# Designing a minibinder against a Burkholderia DUF1488 protein

The target is a DUF1488 family protein from Burkholderia.

Target sequence: MDSGSLVWAGVPHNSDGVVFQVRVGRGLQRFHVARTVLEKALDLERLASDARQLECFYEQLSSILSVARKARSKAKADTVSLNIADFLRTSNARAGQDSAAAMRRAP

Starting minibinder: SPADFSVLLVPVTKDEAREIAREHPDAKRDHGDGMIDLEVPDPETGRFRTVFVLKIEYDPDDLRDPEFREERAEARAAVREALR

Predicted starting complex, target first:
Amino acid sequence: MDSGSLVWAGVPHNSDGVVFQVRVGRGLQRFHVARTVLEKALDLERLASDARQLECFYEQLSSILSVARKARSKAKADTVSLNIADFLRTSNARAGQDSAAAMRRAP
Amino acid sequence: SPADFSVLLVPVTKDEAREIAREHPDAKRDHGDGMIDLEVPDPETGRFRTVFVLKIEYDPDDLRDPEFREERAEARAAVREALR
């Protein structure tokens, strides 16, 4: 489990997802996963409480940290927002890898 | 700032978790997964503010990094303030 890079996470008072800080390389970077991203890419139920958003966050922590590490270099911002596409690309890449592996095994 | 959040998750070392548990013996719930959850009433809103404490083992090199230590110290201070 890669949670050793996480410094803190929190749900803002507007209830819009999770803001968190991660050690990436030799620096620290803040990220934001909006509520809609949790709902559409990370299996959060609609109308979830703030506690549920954070529980969903830590249940998906490995995936979120993986996406966050890839996303940090895309923007020069104090807080980098993670988008639905960032998670769908990871999912699509995994499915594509599985398909490619199957084709390679078919001589 | 910790006041900006309704719910917090703060990773801590085993020693830090032991200290928090000693200070607040009645406010913890151990999930058996290295996660302790502390429920604290927020007097300004009347709602409970939940603080999750995740026990982790940090890389010793990270614990020596001044910037990492400073941000962790701020997070730990937020936990203590929430529990006051």

Every structure and effect on binding here is computed rather than measured, so treat each as a plausible guess.

## The pairing strand and the patch around target Tyr58

The first variant, with the binder mutations L54A and E57D, is expected to strengthen the complex. Binder Leu54 has no stable contact with the target, whereas Ala54 packs against target Tyr58, and binder Lys55 gains a backbone hydrogen bond to that tyrosine. Position 57 makes no steady contact either way. The smaller side chain probably lets the ring settle closer, though the mutations are not tested separately. Both carry forward into the parent, the best design so far.

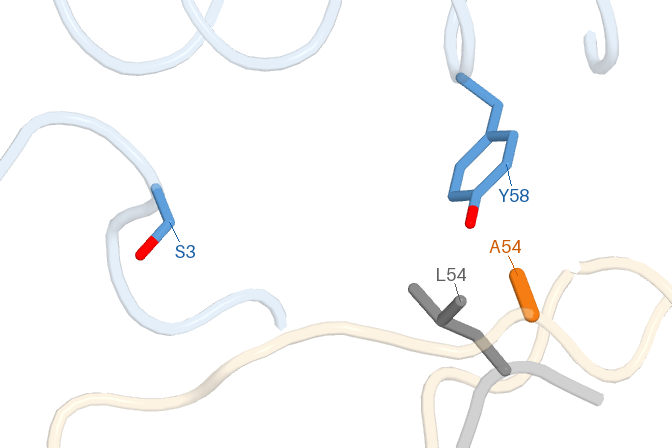
L54A beside target Ser3 and Tyr58, with the old side chain gray, the new one orange and target residues blue. Here and below, any dashes link polar atoms that lie close in one sampled model; a bond that most other predictions lack is treated as absent in the text.

Following L9F and D65K, predicted affinity falls far below the parent's. Binder Leu9 pairs its backbone with target Ala9 and packs against target Leu54 and Tyr58, while binder Asp65 forms a salt bridge with target Arg23. The variant cannot be placed reliably, so I can only infer that the ring crowds its site or the lysine repels the arginine.

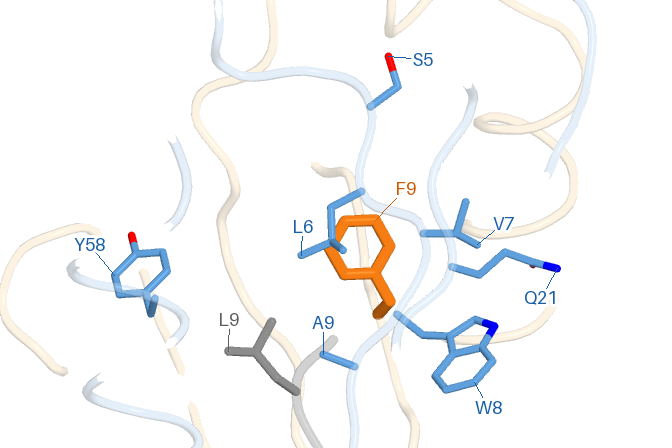
L9F laid onto the parent's pose, near target Leu6, Ala9 and Tyr58.

When it comes to S6K with A54Y, modelled binding gets much worse. In the parent, Ser6 hydrogen-bonds to target Asp50 and the backbone of target Val11, a short-range arrangement that lysine is unlikely to reproduce. Tyrosine also puts bulk back beside target Tyr58. No credible binding mode emerges to tell these explanations apart.

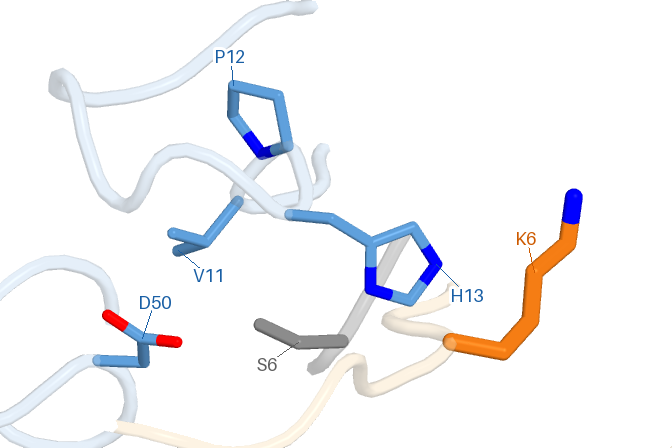
S6K laid onto the parent's pose, with target Val11, Pro12, His13 and Asp50.

F52P with K55R is expected to weaken the complex. Binder Phe52 covers Ala51 and Leu54 on a target helix, and proline, also a poor fit for a strand, gives up that packing. Arg55 keeps the backbone hydrogen bond to target Tyr58, so the missing ring is my first suspect.

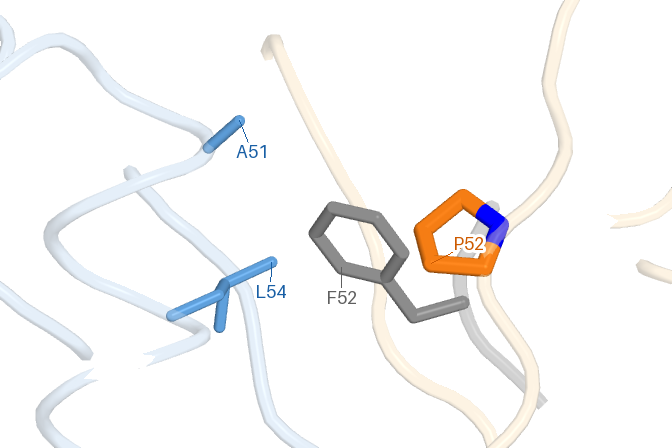
F52P opposite target Ala51 and Leu54.

With P11I and R29L, computed affinity decreases. Like the proline it replaces, Ile11 lies against target Leu6 and Val7, and binder position 29 has no steady partner before or after. The bond from binder Lys55 to target Tyr58 disappears, but the local contacts do not explain why.

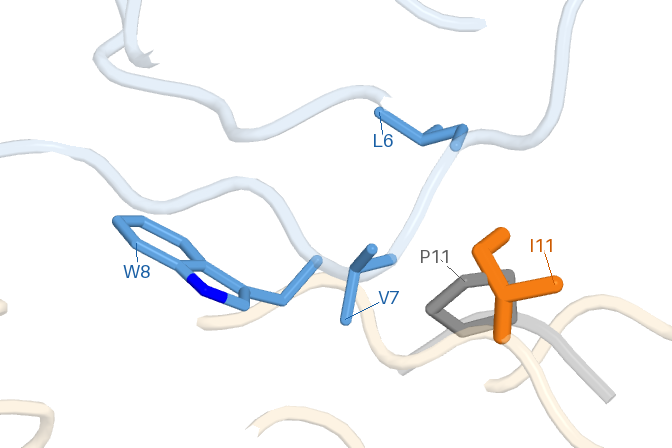
P11I beside target Leu6, Val7 and Trp8.

Now, for F5D and F68Q, predicted binding gets much worse. Binder Phe5 rests on target Trp8, Gly10, Val11, Pro12 and Val19, and binder Phe68 on target Ser5, Val7 and Arg23. With both rings replaced by polar groups, the binder finds no dependable position, plausibly because too much nonpolar packing is gone.

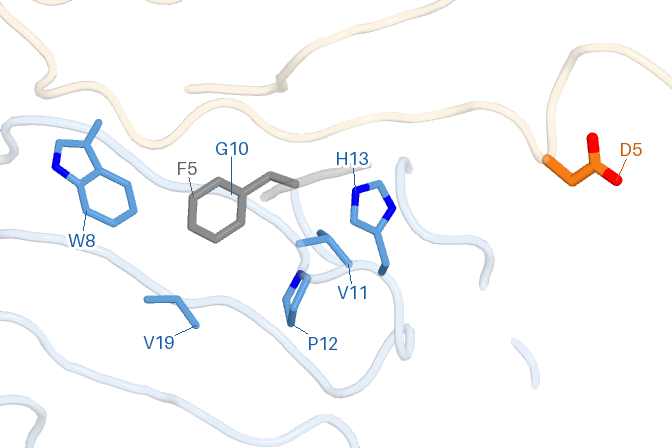
F5D laid onto the parent's pose, among target Trp8, Val11, Pro12 and Val19.

Note that P11N with R72Y is expected to weaken the complex greatly. Asn11 trades proline's packing on target Leu6 and Val7 for a hydrogen bond to that leucine's backbone, and binder Lys55 loses its bond to target Tyr58. Binder position 72 remains unengaged. A polar contact, which must compete with water, seems poor compensation.

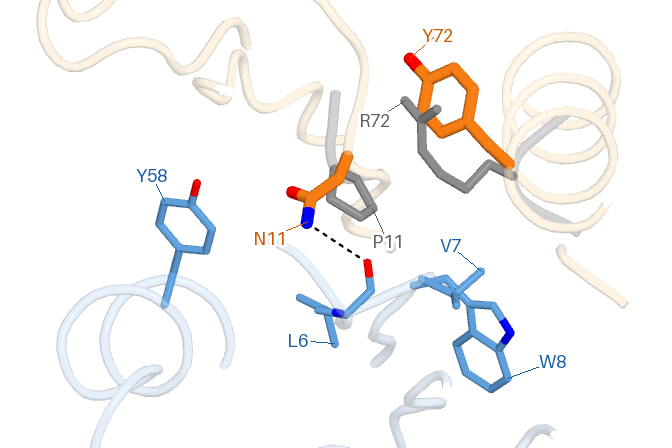
P11N and R72Y, with target Leu6, Val7, Trp8 and Tyr58.

Modelled affinity after V7L and L9A decreases. Both positions keep their backbone pairing, and Leu7 adds contacts with target Val11 and Ala51. Binder Ala9, however, retains target Leu54 but no longer reaches target Tyr58, and binder Phe5 slips off target Pro12. The added packing apparently does not repay these losses.

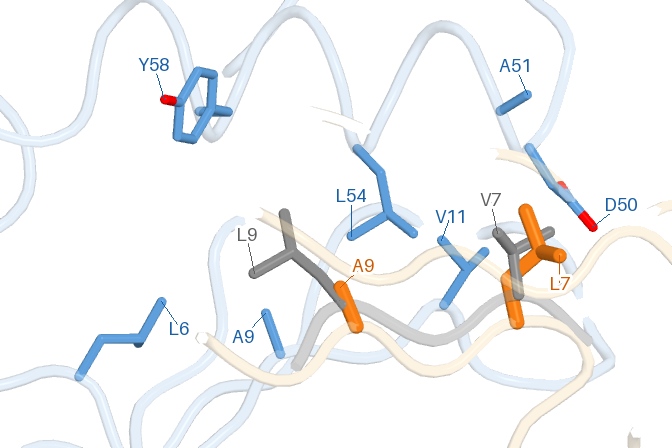
V7L and L9A facing target Ala9, Val11, Ala51, Leu54 and Tyr58.

As for L8H with H31N, computed binding gets much worse, and the docking becomes uncertain. Binder Leu8 only grazes target Ala9, Gly10 and Leu54, while binder His31 hydrogen-bonds to target Glu55. Asparagine may miss that partner, or the leucine may support the binder's own strand.

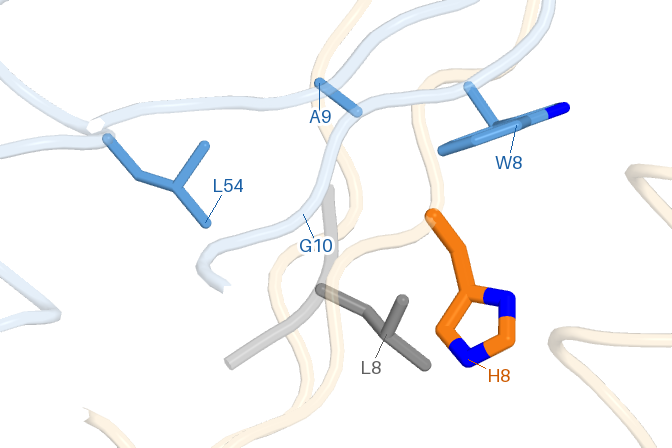
L8H laid onto the parent's pose, near target Trp8, Ala9, Gly10 and Leu54.

## The binder helix facing target Leu28

G34D with E71V is expected to strengthen the complex. Binder Glu71 touches target Leu28, and valine keeps that contact while adding target Val7, a sensible match for two nonpolar side chains. Binder position 34 only skims target Tyr58 as either residue. Elsewhere, binder His31 gains a hydrogen bond to target Glu59, although binder Asp30 comes near the like-charged target Glu55. Valine offers the simpler explanation but is not tested alone. Both mutations join the parent.

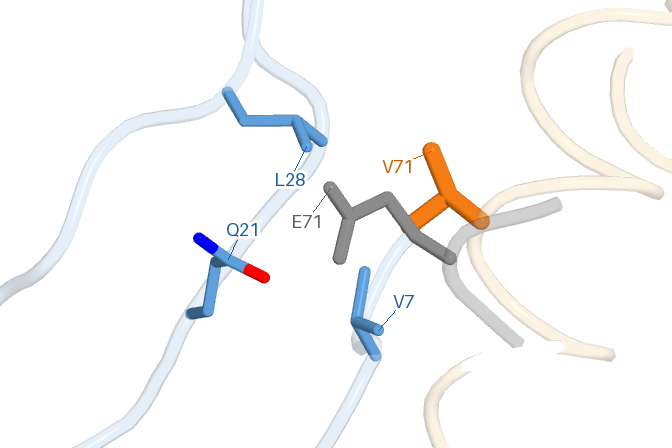
E71V with target Val7, Gln21 and Leu28.

## The strands and loops around the target helix

Following S6R and L9F, predicted affinity drops sharply relative to this new parent. Phe9 keeps its backbone pairing and adds packing on target Leu6 and Ala9, so a ring can fit here. Arg6, though, leans on target His13 and abandons serine's hydrogen bonds to target Val11 and Asp50. Binder Ala3 and His31 lose hydrogen bonds too. I suspect the start of the paired strand is coming undone.

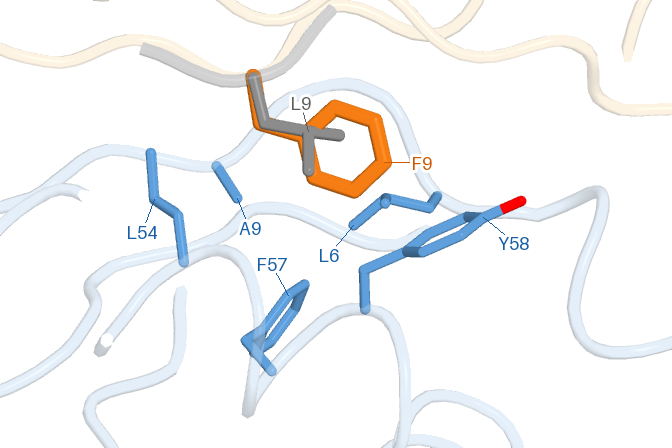
L9F among target Leu6, Ala9, Leu54, Phe57 and Tyr58.

Turning to H31Q with A54L, modelled binding gets much worse. Gln31 loses histidine's hold on target Glu59. The restored leucine still touches target Tyr58, but the backbone bond from binder Lys55 to that residue is gone. Either loss could matter, and the second fits the idea that alanine permits a closer approach.

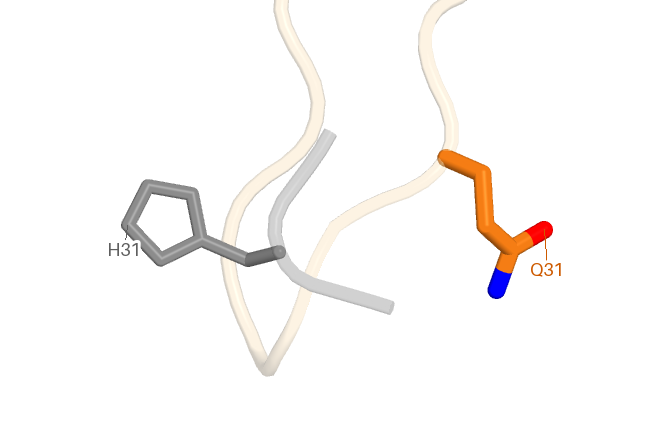
H31Q, with the parent binder laid onto the variant's pose.

V7Y with D57E is expected to weaken the complex substantially. Binder Val7 nestles against target Asp50, Ala51 and Leu54. Tyrosine keeps the backbone pairing but packs on target Val11 and Asp50, the binder shifts, and its Ala3 and Ser6 lose their bonds to target His13 and Asp50, respectively. Glu57 gives up only a glancing contact with target Gly4, so an oversized ring is the likelier cause.

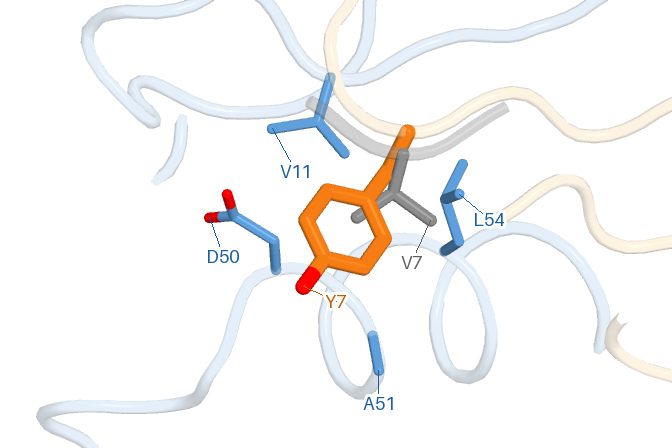
V7Y against target Val11, Asp50, Ala51 and Leu54.

With D4I and F52D, computed affinity falls steeply, leaving no trustworthy arrangement to inspect. Binder Asp4 merely brushes target Pro12 and His13, whereas binder Phe52 lies across target Ala51, Leu54 and Glu55. Aspartate there would remove nonpolar cover and bring a negative charge toward the glutamate, consistent with the earlier setback when proline replaces this ring.

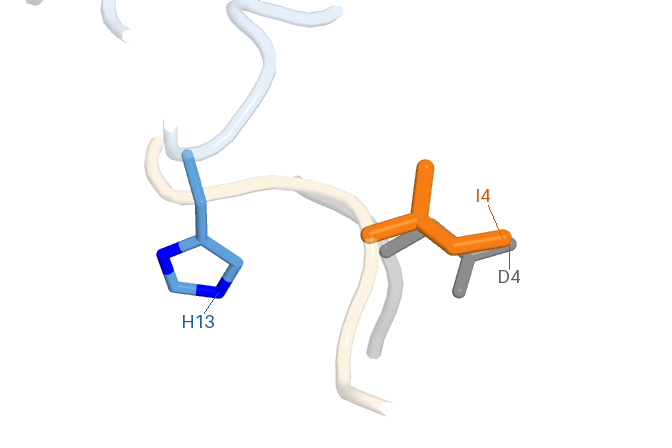
D4I next to target His13.

When it comes to L9V and F68Y, predicted binding gets much worse. Val9 keeps its backbone pairing and contact with target Leu54 but, like alanine, falls short of target Tyr58. Tyr68 stays on target Arg23 while exchanging target Ser5 for Val7, and binder His31 loses its bond to target Glu59. Reach at position 9 seems important, although the new hydroxyl may also cost something.

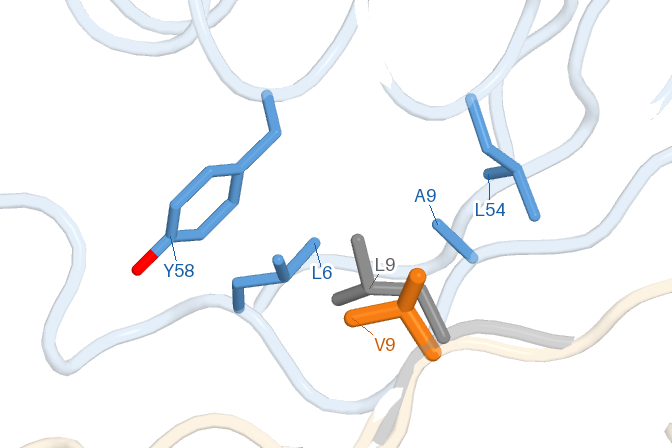
L9V with target Leu6, Ala9, Leu54 and Tyr58.

## Around target Tyr58 and Leu6

Note that P43E with A54L is expected to weaken the complex greatly. Binder position 43 has no lasting target contact in either form. Leucine again touches target Tyr58, while binder Lys55 and His31 lose their bonds to target Tyr58 and Glu59, respectively. The repeat points toward A54L, though removing a loop proline could affect the fold.

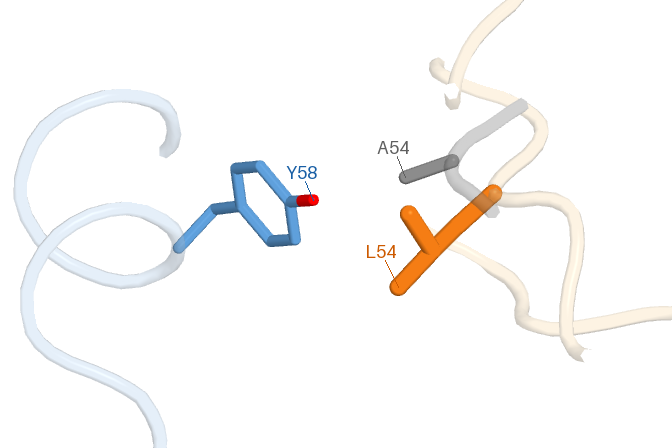
A54L against target Tyr58.

Modelled affinity following L8A and A54Y decreases sharply. Ala8 has the same marginal contacts as leucine. Tyr54 packs against target Tyr58, yet the hydrogen bonds from binder Lys55 and His31 vanish once more. Bulk here appears to keep the packing at its neighbours' expense.

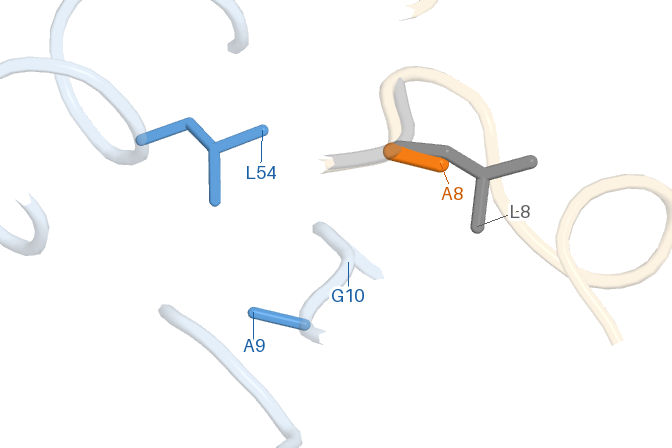
L8A near target Ala9, Gly10 and Leu54.

Now, for P11Y and A54W, computed binding gets much worse. Tyr11 gains backbone pairing with target Val7 but stops packing on it, retaining target Leu6. Trp54 contacts target Tyr58, while binder Leu9 loses that ring and binder His31 its bond to target Glu59. Again, a large residue at position 54 may be disturbing its surroundings.

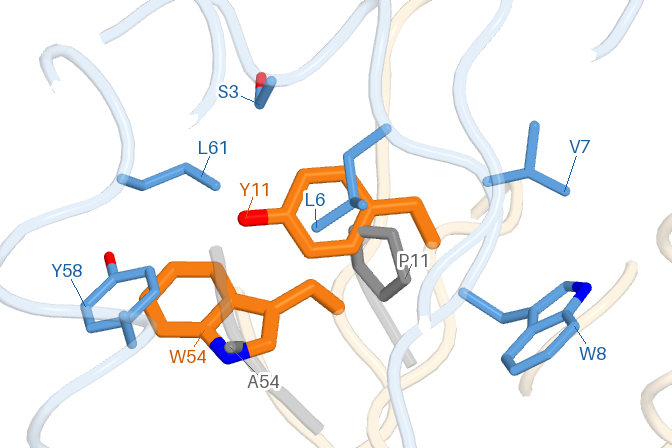
P11Y and A54W, with target Leu6, Val7, Tyr58 and Leu61.

P11I with M35Y is expected to leave the complex far weaker. Ile11 keeps proline's packing partners and adds backbone pairing with target Val7, and Tyr35 meets target Tyr58 as methionine does. However, binder His31 loses its bond to target Glu59, and binder Phe52 leaves target Glu55. The stiffer tyrosine may hold the target helix away, but the contacts explain so large a drop only partly.

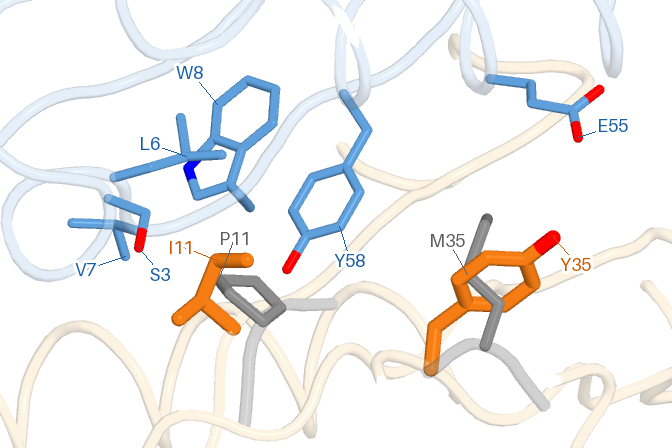
P11I and M35Y, with target Leu6, Val7, Glu55 and Tyr58.

## The whole interface

The best design carries L54A, E57D, G34D and E71V. It is predicted to bind far better than the starting minibinder, with a confidently modelled interface.

Final sequence: SPADFSVLLVPVTKDEAREIAREHPDAKRDHGDDMIDLEVPDPETGRFRTVFVAKIDYDPDDLRDPEFREVRAEARAAVREALR

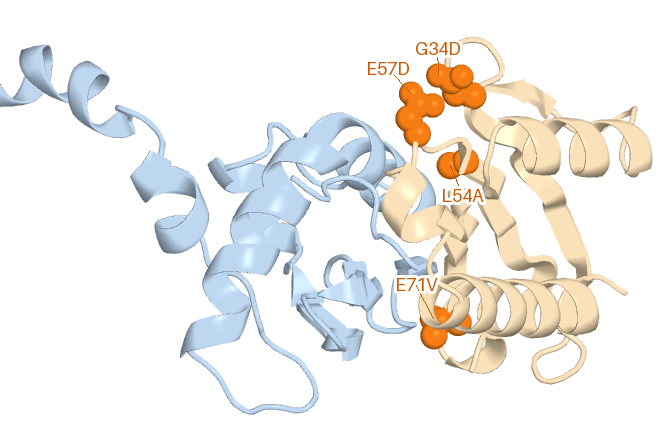
The final complex, with the target pale blue, the binder pale orange and side chains that differ from the start as orange spheres.

The predictions favor a binder strand that pairs with target Ala9 and Val11 and carries closely fitted side chains: aromatic Phe5, small hydrogen-bonding Ser6, compact Val7, a Leu9 long enough to reach target Tyr58, and Pro11 against target Leu6 and Val7. Facing the target helix, they favor binder Phe52 as nonpolar cover, flexible Met35, and His31 as a partner for target Glu59. A small Ala54 appears to let the binder's Lys55 backbone bond to target Tyr58. On the other flank, nonpolar binder Val71 suits target Val7 and Leu28, while binder Asp65 and Phe68 hold target Arg23.

The predictions disfavor bulk at binder positions 7 and 54, long basic residues at 6, shorter side chains at 9, replacing Pro11, and losing the rings at 5, 52 or 68. Because the mutations come in pairs, these preferences are inferences, best supported where a position is changed repeatedly. Against this target, a new contact is seldom predicted to help if it costs the hydrogen bonds and packing already around it.